Scientist: The target is shikimate kinase from Helicobacter: MTVWLIGFMGSGKSCIGELLATRLGYDFVDSDVRISQEVGLSVDAIFSLYGSAHFRNLEAQCIAGLDTRSHCVVATGGGMPIYNALGAGVVCYLQADFEVLHARLLQDDLSRPLFKSKEALYRLYVERAPLYAHLAQYTINANQPPPQVVAQILKVLDQDKL

The starting binder is a nanobody: EVQLVESGGGLVQPGGSLRLSCAASGFTISSHWMSWVRQAPGKGLEWIGRIDTGGNTNYNPSLESLVTISRDNSKNTLYLQMNSLRAEDTATYYCARYEGDGGERYYVMGYWGQGTTVTVSS

This is the structural model for those sequences.
């Protein structure tokens, strides 16, 4: 079974995904990391050299290449569920308030122009939030610290084991 | 100079329909992704939907059955058709043009009009 974590940048998909995969005994995949490793370039370099359409095709190939016989947690890139259909599995949306997400991104390396403009980032959030909410089976409160986020996910997955 | 001017707002009764217009100048409207966004009084922004350069639309799923985005390239004008209007659709409505982030990683709504106000009230 695949557990797909979707959400805006800064929602903690990789951190939460690693912790969740450990608790479930599942494999962990970060889709952007996998694509970057397979191409041999950073995600930003892929966009700069080959453009957005090419990256979306690499995302589709990544989704198709996941071993559906193994159990995994997938931390998706922010655009992956927006521009591609996800595979079978359970989709969890890591939802947080924009101000919480923005504060988390400021703590990370924000060399890209989008992250330097709070207003531009908010406008992207406004577009993507309703799309993530629609795609997800479960909306998870990602304003919480990671242990509580993982606990909430485990609770909703256990309820769905029927 | 890039300018977007919304029009067609006003008072409408519940259950009514309204078409908003966005006249673009300083660029060719079919060469950019375009969006409609609204803001109800005291609320945050709500994305309505977009139209891409090929004319394909993508909508906020909660609004998809109530709205249609179209454009007339000969008039360089974007439209928002709204049907079955409710009091909760009272808002200022903006059109916006997308910009790339230099690496085409993100397309964001960079240029905005000043908005047109729709009031749904009996």
């Amino acid at each position: 079974m695949t557990v797909w974590l979707i959400g805006f940048m800064g929602s903690g998909k990789s951190c939460i995904g690693e912790l969740l995969a450990t608790r479930l005994g599942y494999d962990f995949v970060d889709s952007d990391v996998r694509i970057s490793q397979e191409v041999g370039l950073s995600v930003d370099a892929i966009f700069s050299l080959y453009g957005s359409a090419h990256f979306r095709n690499l995302e589709a190939q990544c989704i198709a290449g996941l071993d559906t016989r193994s159990h995994c947690v997938v931390a998706t890139g922010g655009g992956m569920p927006i521009y591609n259909a996800l595979g079978a599995g359970v989709v969890c949306y890591l939802q947080a308030d924009f101000e919480v997400l923005h504060a988390r991104l400021l703590q990370d390396d924000l060399s890209r122009p989008l992250f330097k403009s709070k207003e531009a980032l908010y406008r992207l959030y406004v577009e993507r939030a309703p799309l993530y909410a629609h795609l997800a089976q479960y909306t998870i409160n990602a304003n919480q610290p990671p242990p509580q986020v993982v606990a909430q996910i485990l609770k909703v997955l256990d309820q769905d084991k029927l | 100079e890039v300018q977007l001017v919304e029009s067609g707002g006003g008072l409408v009764q519940p259950g009514g329909s309204l078409r908003l217009s966005c006249a673009a100048s300083g660029f060719t409207i079919s060469s950019h992704w375009m969006s409609w966004v609204r803001q109800a009084p005291g609320k945050g922004l709500e994305w309505i939907g977009r139209i891409d350069t090929g004319g394909n639309t993508n909508y906020n799923p909660s609004l998809e059955s109530l709205v249609t985005i179209s454009r007339d390239n000969s008039k360089n004008t974007l439209y928002l058709q709204m049907n079955s209007l409710r009091a909760e659709d009272t808002a200022t409505y903006y059109c916006a043009r997308y910009e790339g982030d230099g690496g085409e990683r993100y397309y964001v709504m960079g240029y905005w009009g000043q908005g047109t106000t729709v009031t749904v009230s009996s």

Where do they meet?

Colleague: On a mostly helical surface of the kinase. Numbering runs sequentially along each chain, with no antibody scheme. The binder's framework residues L45, W47, N60, P61 and W112 lie along the target from Y122 to H134, where its R50 in CDR2 and Y98 in CDR3 engage target E127. CDR3 also reaches a hydrophobic patch formed by target M9, L114 and L124, and an area around target D44 and F47. Every structure and every change in binding here comes from prediction, not measurement.

Scientist: What happens with G103I and V108E together in CDR3?

Colleague: The pair is predicted to be strongly deleterious. In the parent, meaning the best design so far, G103 grazes target F47 and S48, while V108 rests on target L124. The variant has no reliable pose. A carboxylate beside a leucine could be costly, as could lost glycine flexibility, but the effects can't be separated.

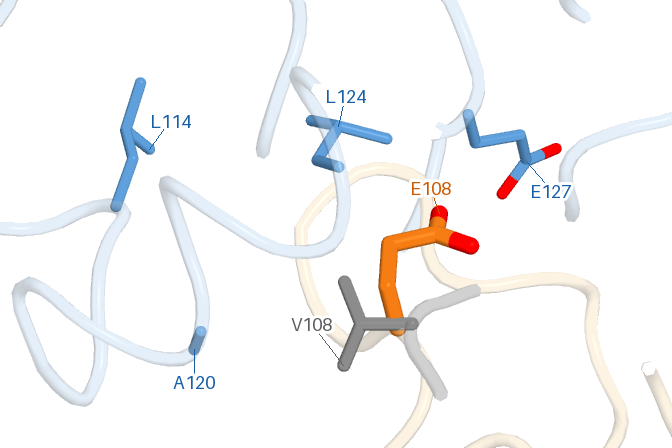
V108E is shown near target L114, A120, L124 and E127, with the old side chain gray, the new one orange and target residues blue. In every panel, a dashed line is a polar contact in that particular model; the text counts only contacts that most of the models share.

Scientist: And R50K in CDR2?

Colleague: It is expected to hurt badly. R50 forms a salt bridge with target E127, and with lysine no dependable complex emerges. Since the charge is retained, arginine's reach and its broad hydrogen-bonding group probably matter.

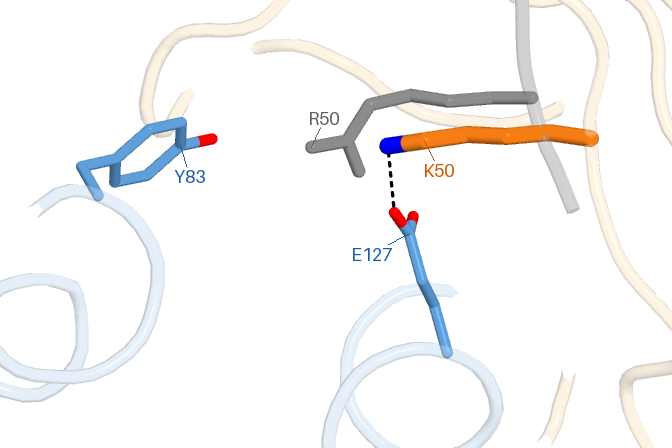
R50K is shown with target Y83 and E127.

Scientist: How about W33M in CDR1 with R105I in CDR3?

Colleague: That combination is predicted to be highly deleterious. W33 only skims target Y83, but R105 forms salt bridges with target D32 and D44 and lies against V43, F47 and the similarly charged R112. The variant can't be placed with confidence. Isoleucine cannot pair with those acids, though either replacement could be responsible.

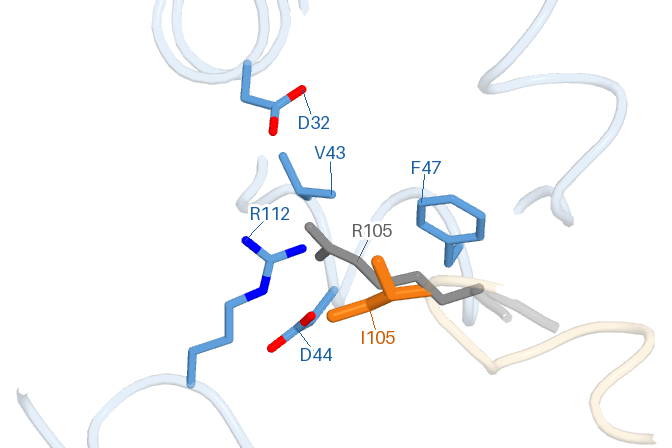
R105I is shown among target D32, V43, D44, F47 and R112.

Scientist: What does Y98M do?

Colleague: It is expected to hurt a great deal. Y98 sits against target E127 and hydrogen-bonds to it. Methionine has neither the ring nor the hydroxyl, which may explain the loss, although the variant's pose is too uncertain to show new contacts.

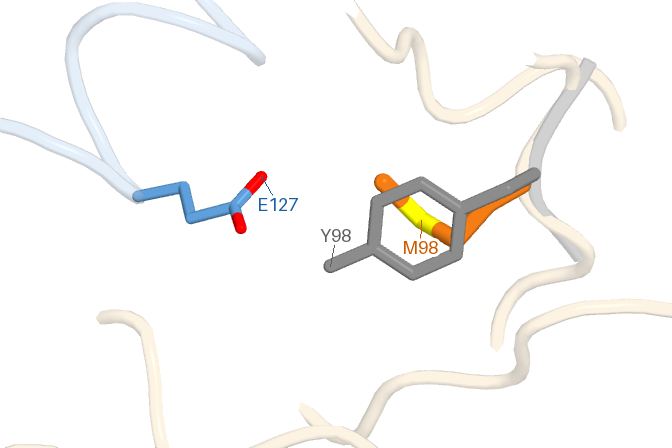
Y98M is shown by target E127, with the variant laid onto the parent's pose.

Scientist: And Y106N, further along CDR3?

Colleague: Strongly deleterious, by the prediction. Y106 nestles against target M9, L114 and L124, and the variant finds no convincing pose. A small polar amide is presumably a poor substitute for a ring on that hydrophobic patch.

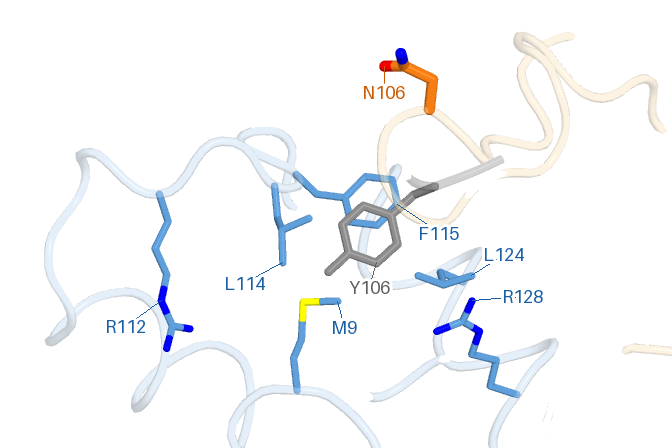
Y106N is shown with target residues including M9, L114 and L124.

Scientist: What about G110E, near the end of that loop?

Colleague: It is predicted to be beneficial, and this variant becomes the parent. G110 makes a backbone hydrogen bond to target R123, whereas E110 only brushes that residue. A negative charge near the arginine may be favorable, but no salt bridge appears, so the contacts don't establish the reason.

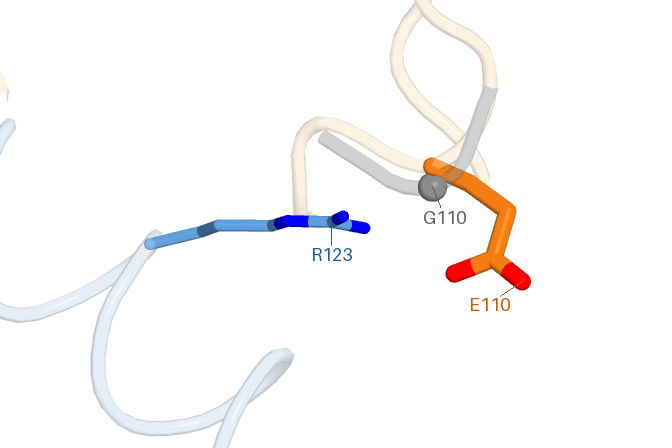
G110E is shown beside target R123.

Scientist: How does W33T fare on that parent?

Colleague: It is expected to hurt severely. W33 has just a glancing contact with target Y83, and threonine has no persistent contact with the target. That hardly explains so large a loss. The tryptophan might support the binder's own loops.

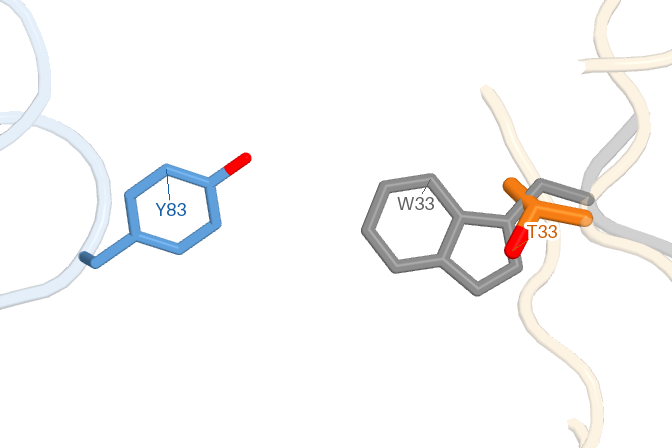
W33T is shown with target Y83.

Scientist: Suppose G103L and Y106F come together?

Colleague: Together they are expected to help, and both are carried forward. Where G103 only grazes the target, L103 lies against its D44. F106 keeps tyrosine's contacts with target M9, L114 and L124. The leucine's added surface is a plausible source of the gain, but this variant alone can't assign the credit.

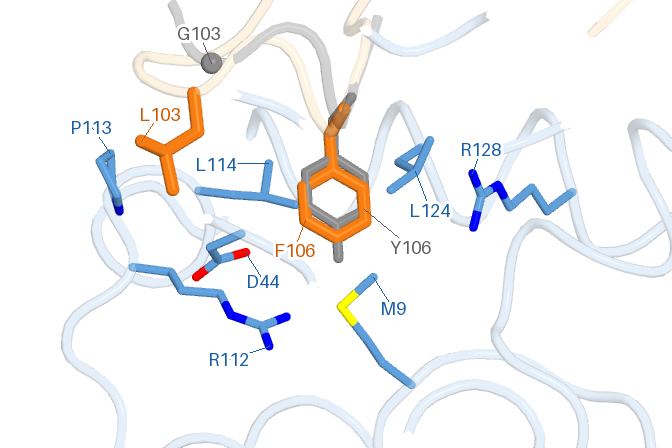
Y106F and G103L are shown with target residues including M9, D44, L114 and L124.

Scientist: What if E110G now restores the glycine?

Colleague: The prediction is strongly deleterious, so E110 stays. Either residue makes only slight contact with target R123. Elsewhere, binder R105 gains contact with target L114, but L103 leaves target D44 and V108 leaves target A120, its partner in this parent. That suggests the glutamate influences how the whole of CDR3 sits.

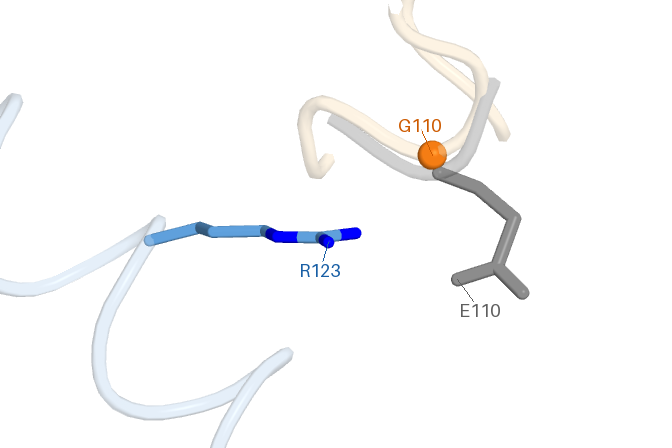
E110G is shown next to target R123.

Scientist: And Y98A combined with R105N?

Colleague: They are expected to hurt greatly. Alanine removes the group that hydrogen-bonds to target E127, and asparagine removes the charge that pairs with target D32 and D44. No trustworthy pose remains, and the share due to each replacement is unknown.

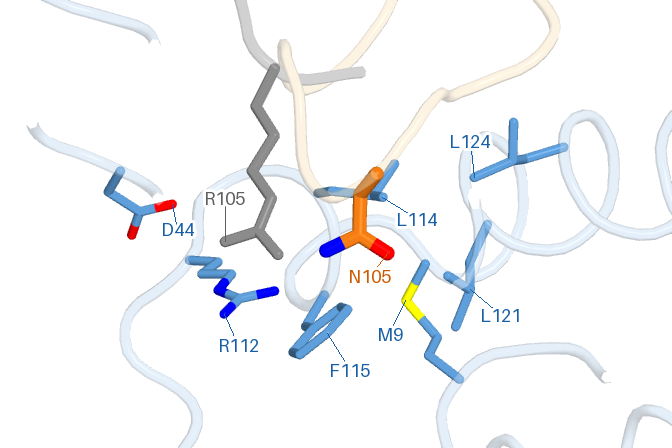
R105N is shown near target residues including D44, R112 and L114, with the variant laid onto the parent's pose.

Scientist: What does N58L do in CDR2?

Colleague: This replacement is predicted to be beneficial and joins the parent. N58 scarcely reaches target L131, while L58 settles against it. Binder W47 and P61 also contact that leucine, so a nonpolar side chain here probably extends an existing hydrophobic cluster.

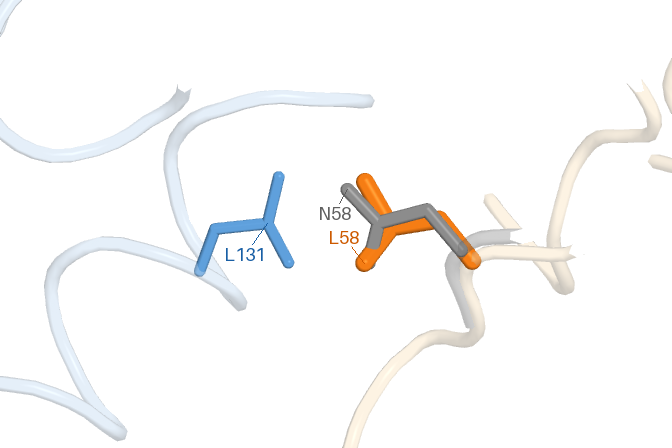
N58L is shown with target L131.

Scientist: How about R105F?

Colleague: It is expected to hurt substantially. In the current parent, R105 lies on target V43 and F47 and forms a salt bridge with D44. Phenylalanine keeps the nonpolar contacts, adding packing against target R112 and a backbone hydrogen bond to R56, while binder D101 meets target K116. But the salt bridge goes, L103 loses target D44, and F106 loses target L114. The new contacts apparently don't compensate.

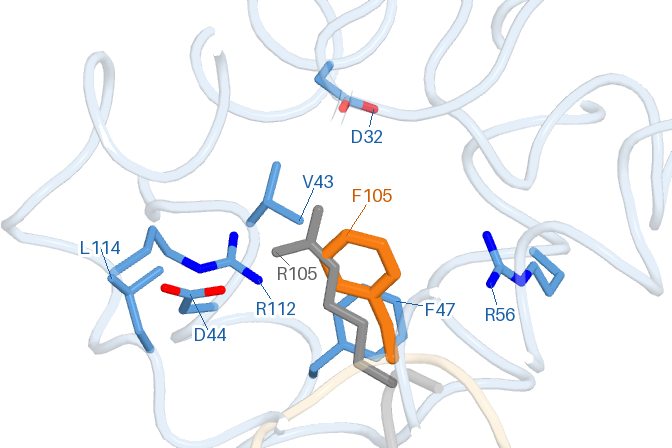
R105F is shown with target residues including V43, D44, F47, R56 and R112.

Scientist: What comes of R50Y with F106T?

Colleague: A strongly deleterious effect is predicted. Y50 merely skims target E127, where arginine makes a salt bridge. T106 hydrogen-bonds to target Y83 and R128 and still touches L124, but gives up M9 and L114. Binder L103 and R105 also lose their packing on target D44 and V43, respectively. Either the lost charge pair or the poorer hydrophobic coverage could dominate.

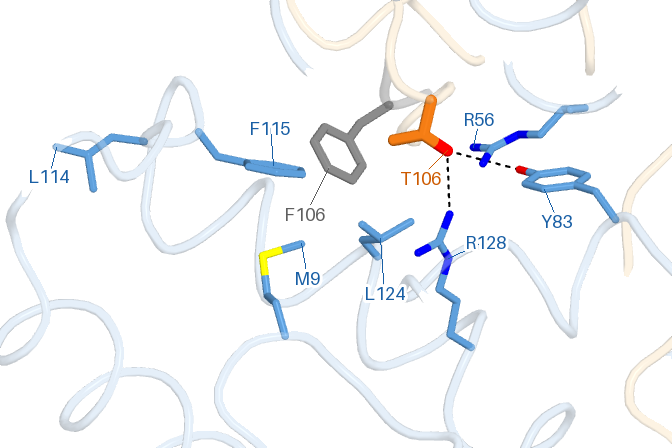
F106T is shown with target residues including M9, Y83, L114, L124 and R128.

Scientist: And R105S on its own?

Colleague: Serine is expected to hurt badly. It still touches target F47, but lacks arginine's contact with V43 and its salt bridge to D44. Binder F106 also slips off target L114. A short, uncharged side chain seems unable to span this part of the site.

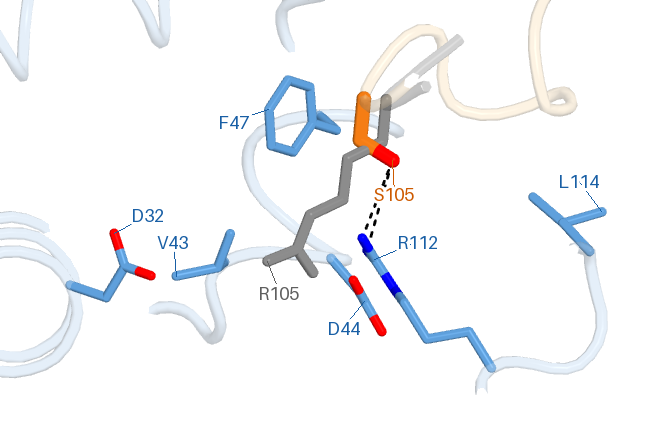
R105S is shown with target residues including V43, D44, F47 and L114.

Scientist: What if F106Y puts the hydroxyl back?

Colleague: That is predicted to be about neutral, and the parent keeps F106. Both rings lie against target M9, L114 and L124, so the hydroxyl appears to matter little. This points to G103L as the likelier source of the earlier paired gain, although the parent now also carries L58.

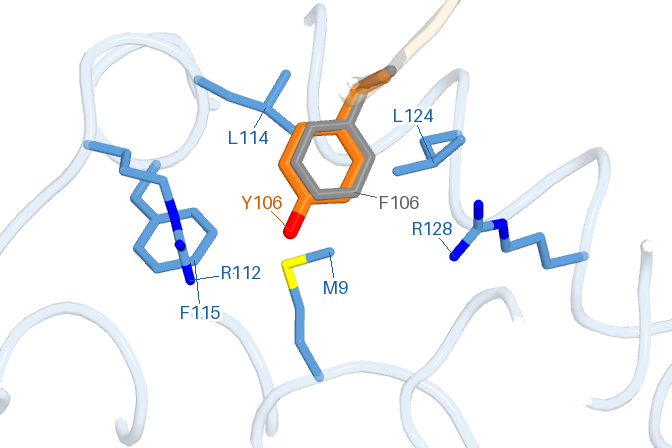
F106Y is shown among target residues including M9, L114 and L124.

Scientist: How does its neighbor respond to Y107D?

Colleague: The replacement is predicted to be very deleterious. Y107 has only marginal contact with target L124. Aspartate brushes both L124 and E127, and binder L103 loses target D44. Repulsion from E127 or a loss of support within the loop could be involved, but such faint contacts don't settle it.

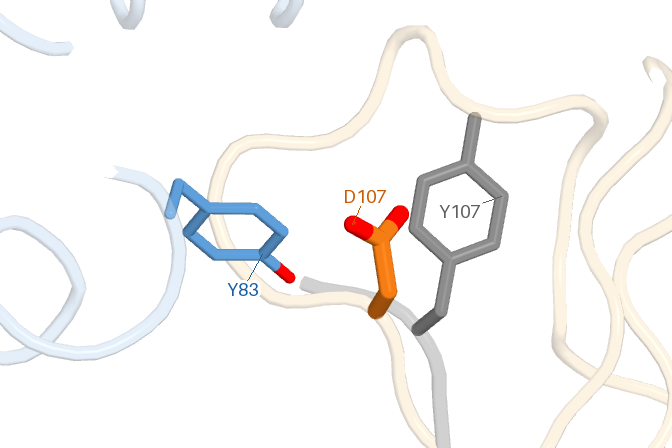
Y107D is shown with target Y83.

Scientist: What about R105G?

Colleague: It is expected to hurt heavily. Glycine only grazes target F47, S52 and R56, with none of arginine's packing or its salt bridge, and binder L103 comes away from target D44. Removing the side chain probably takes away an anchor and may loosen the loop too.

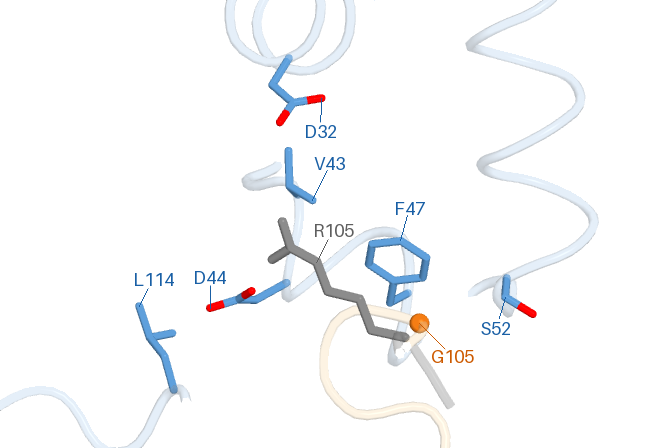
R105G is shown with target residues including V43, D44, F47 and S52.

Scientist: And F106M?

Colleague: It is predicted to be deleterious, though less severely than R105G. Methionine keeps target M9 and L124 but misses L114. Binder R105 gains a backbone hydrogen bond to target R56 while losing V43, and binder V108 loses target A120. A flexible hydrophobic chain seems to fill this patch less well than a flat ring.

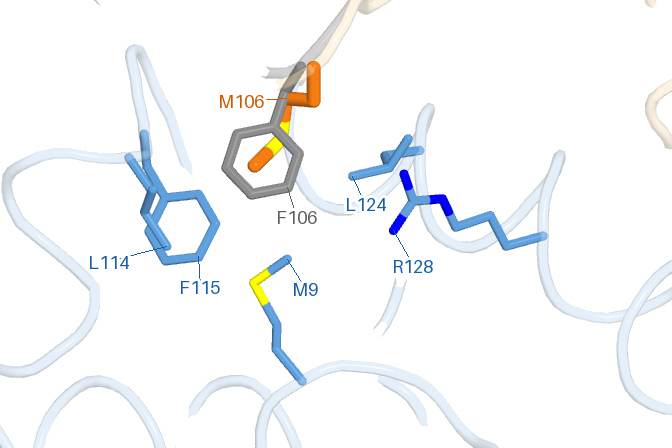
F106M is shown near target M9, L114, F115, L124 and R128.

Scientist: Which variant ranks highest overall?

Colleague: The one carrying N58L, G103L, Y106F and G110E. It is predicted to bind far better than the starting design, and its interface is modelled with confidence.

Its sequence is: EVQLVESGGGLVQPGGSLRLSCAASGFTISSHWMSWVRQAPGKGLEWIGRIDTGGNTLYNPSLESLVTISRDNSKNTLYLQMNSLRAEDTATYYCARYEGDGLERFYVMEYWGQGTTVTVSS

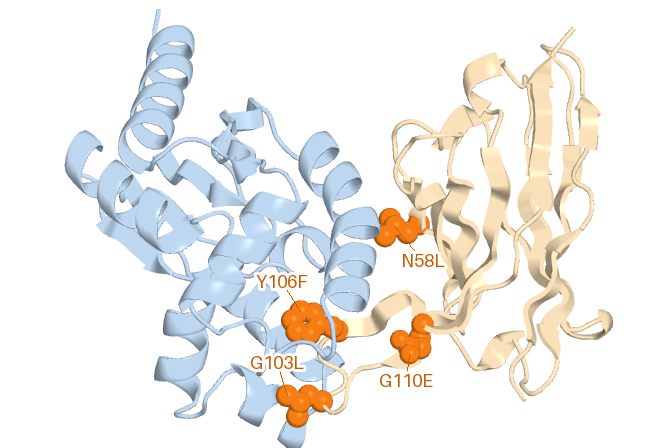
The whole final complex is shown with the target pale blue, the binder pale orange and the side chains that differ from the start as orange spheres.

Scientist: So what does this target want from a binder?

Colleague: The predictions favor arginine at binder position 50 and tyrosine at 98, both engaging target E127. They favor arginine at 105, which can lie along target V43 and F47 while pairing with D44, and an aromatic ring at 106, either phenylalanine or tyrosine, over target M9, L114 and L124.

Around those anchors, they favor leucine at 58 against target L131, glutamate at 110 near target R123, and probably leucine at 103 against target D44 and S48. The framework contacts persist, as does the backbone hydrogen bond from binder M109 to target R123, but no variant tests those positions.

Scientist: And what should a design avoid?

Colleague: The predictions argue against lysine at binder position 50, methionine at 98, phenylalanine or a small uncharged residue at 105, and giving up the ring at 106. Glutamate at 108 is suspect, though it appears only in a pair. They also favor keeping binder W33 and Y107: both make little contact with the target, yet W33T and Y107D are each expected to hurt greatly.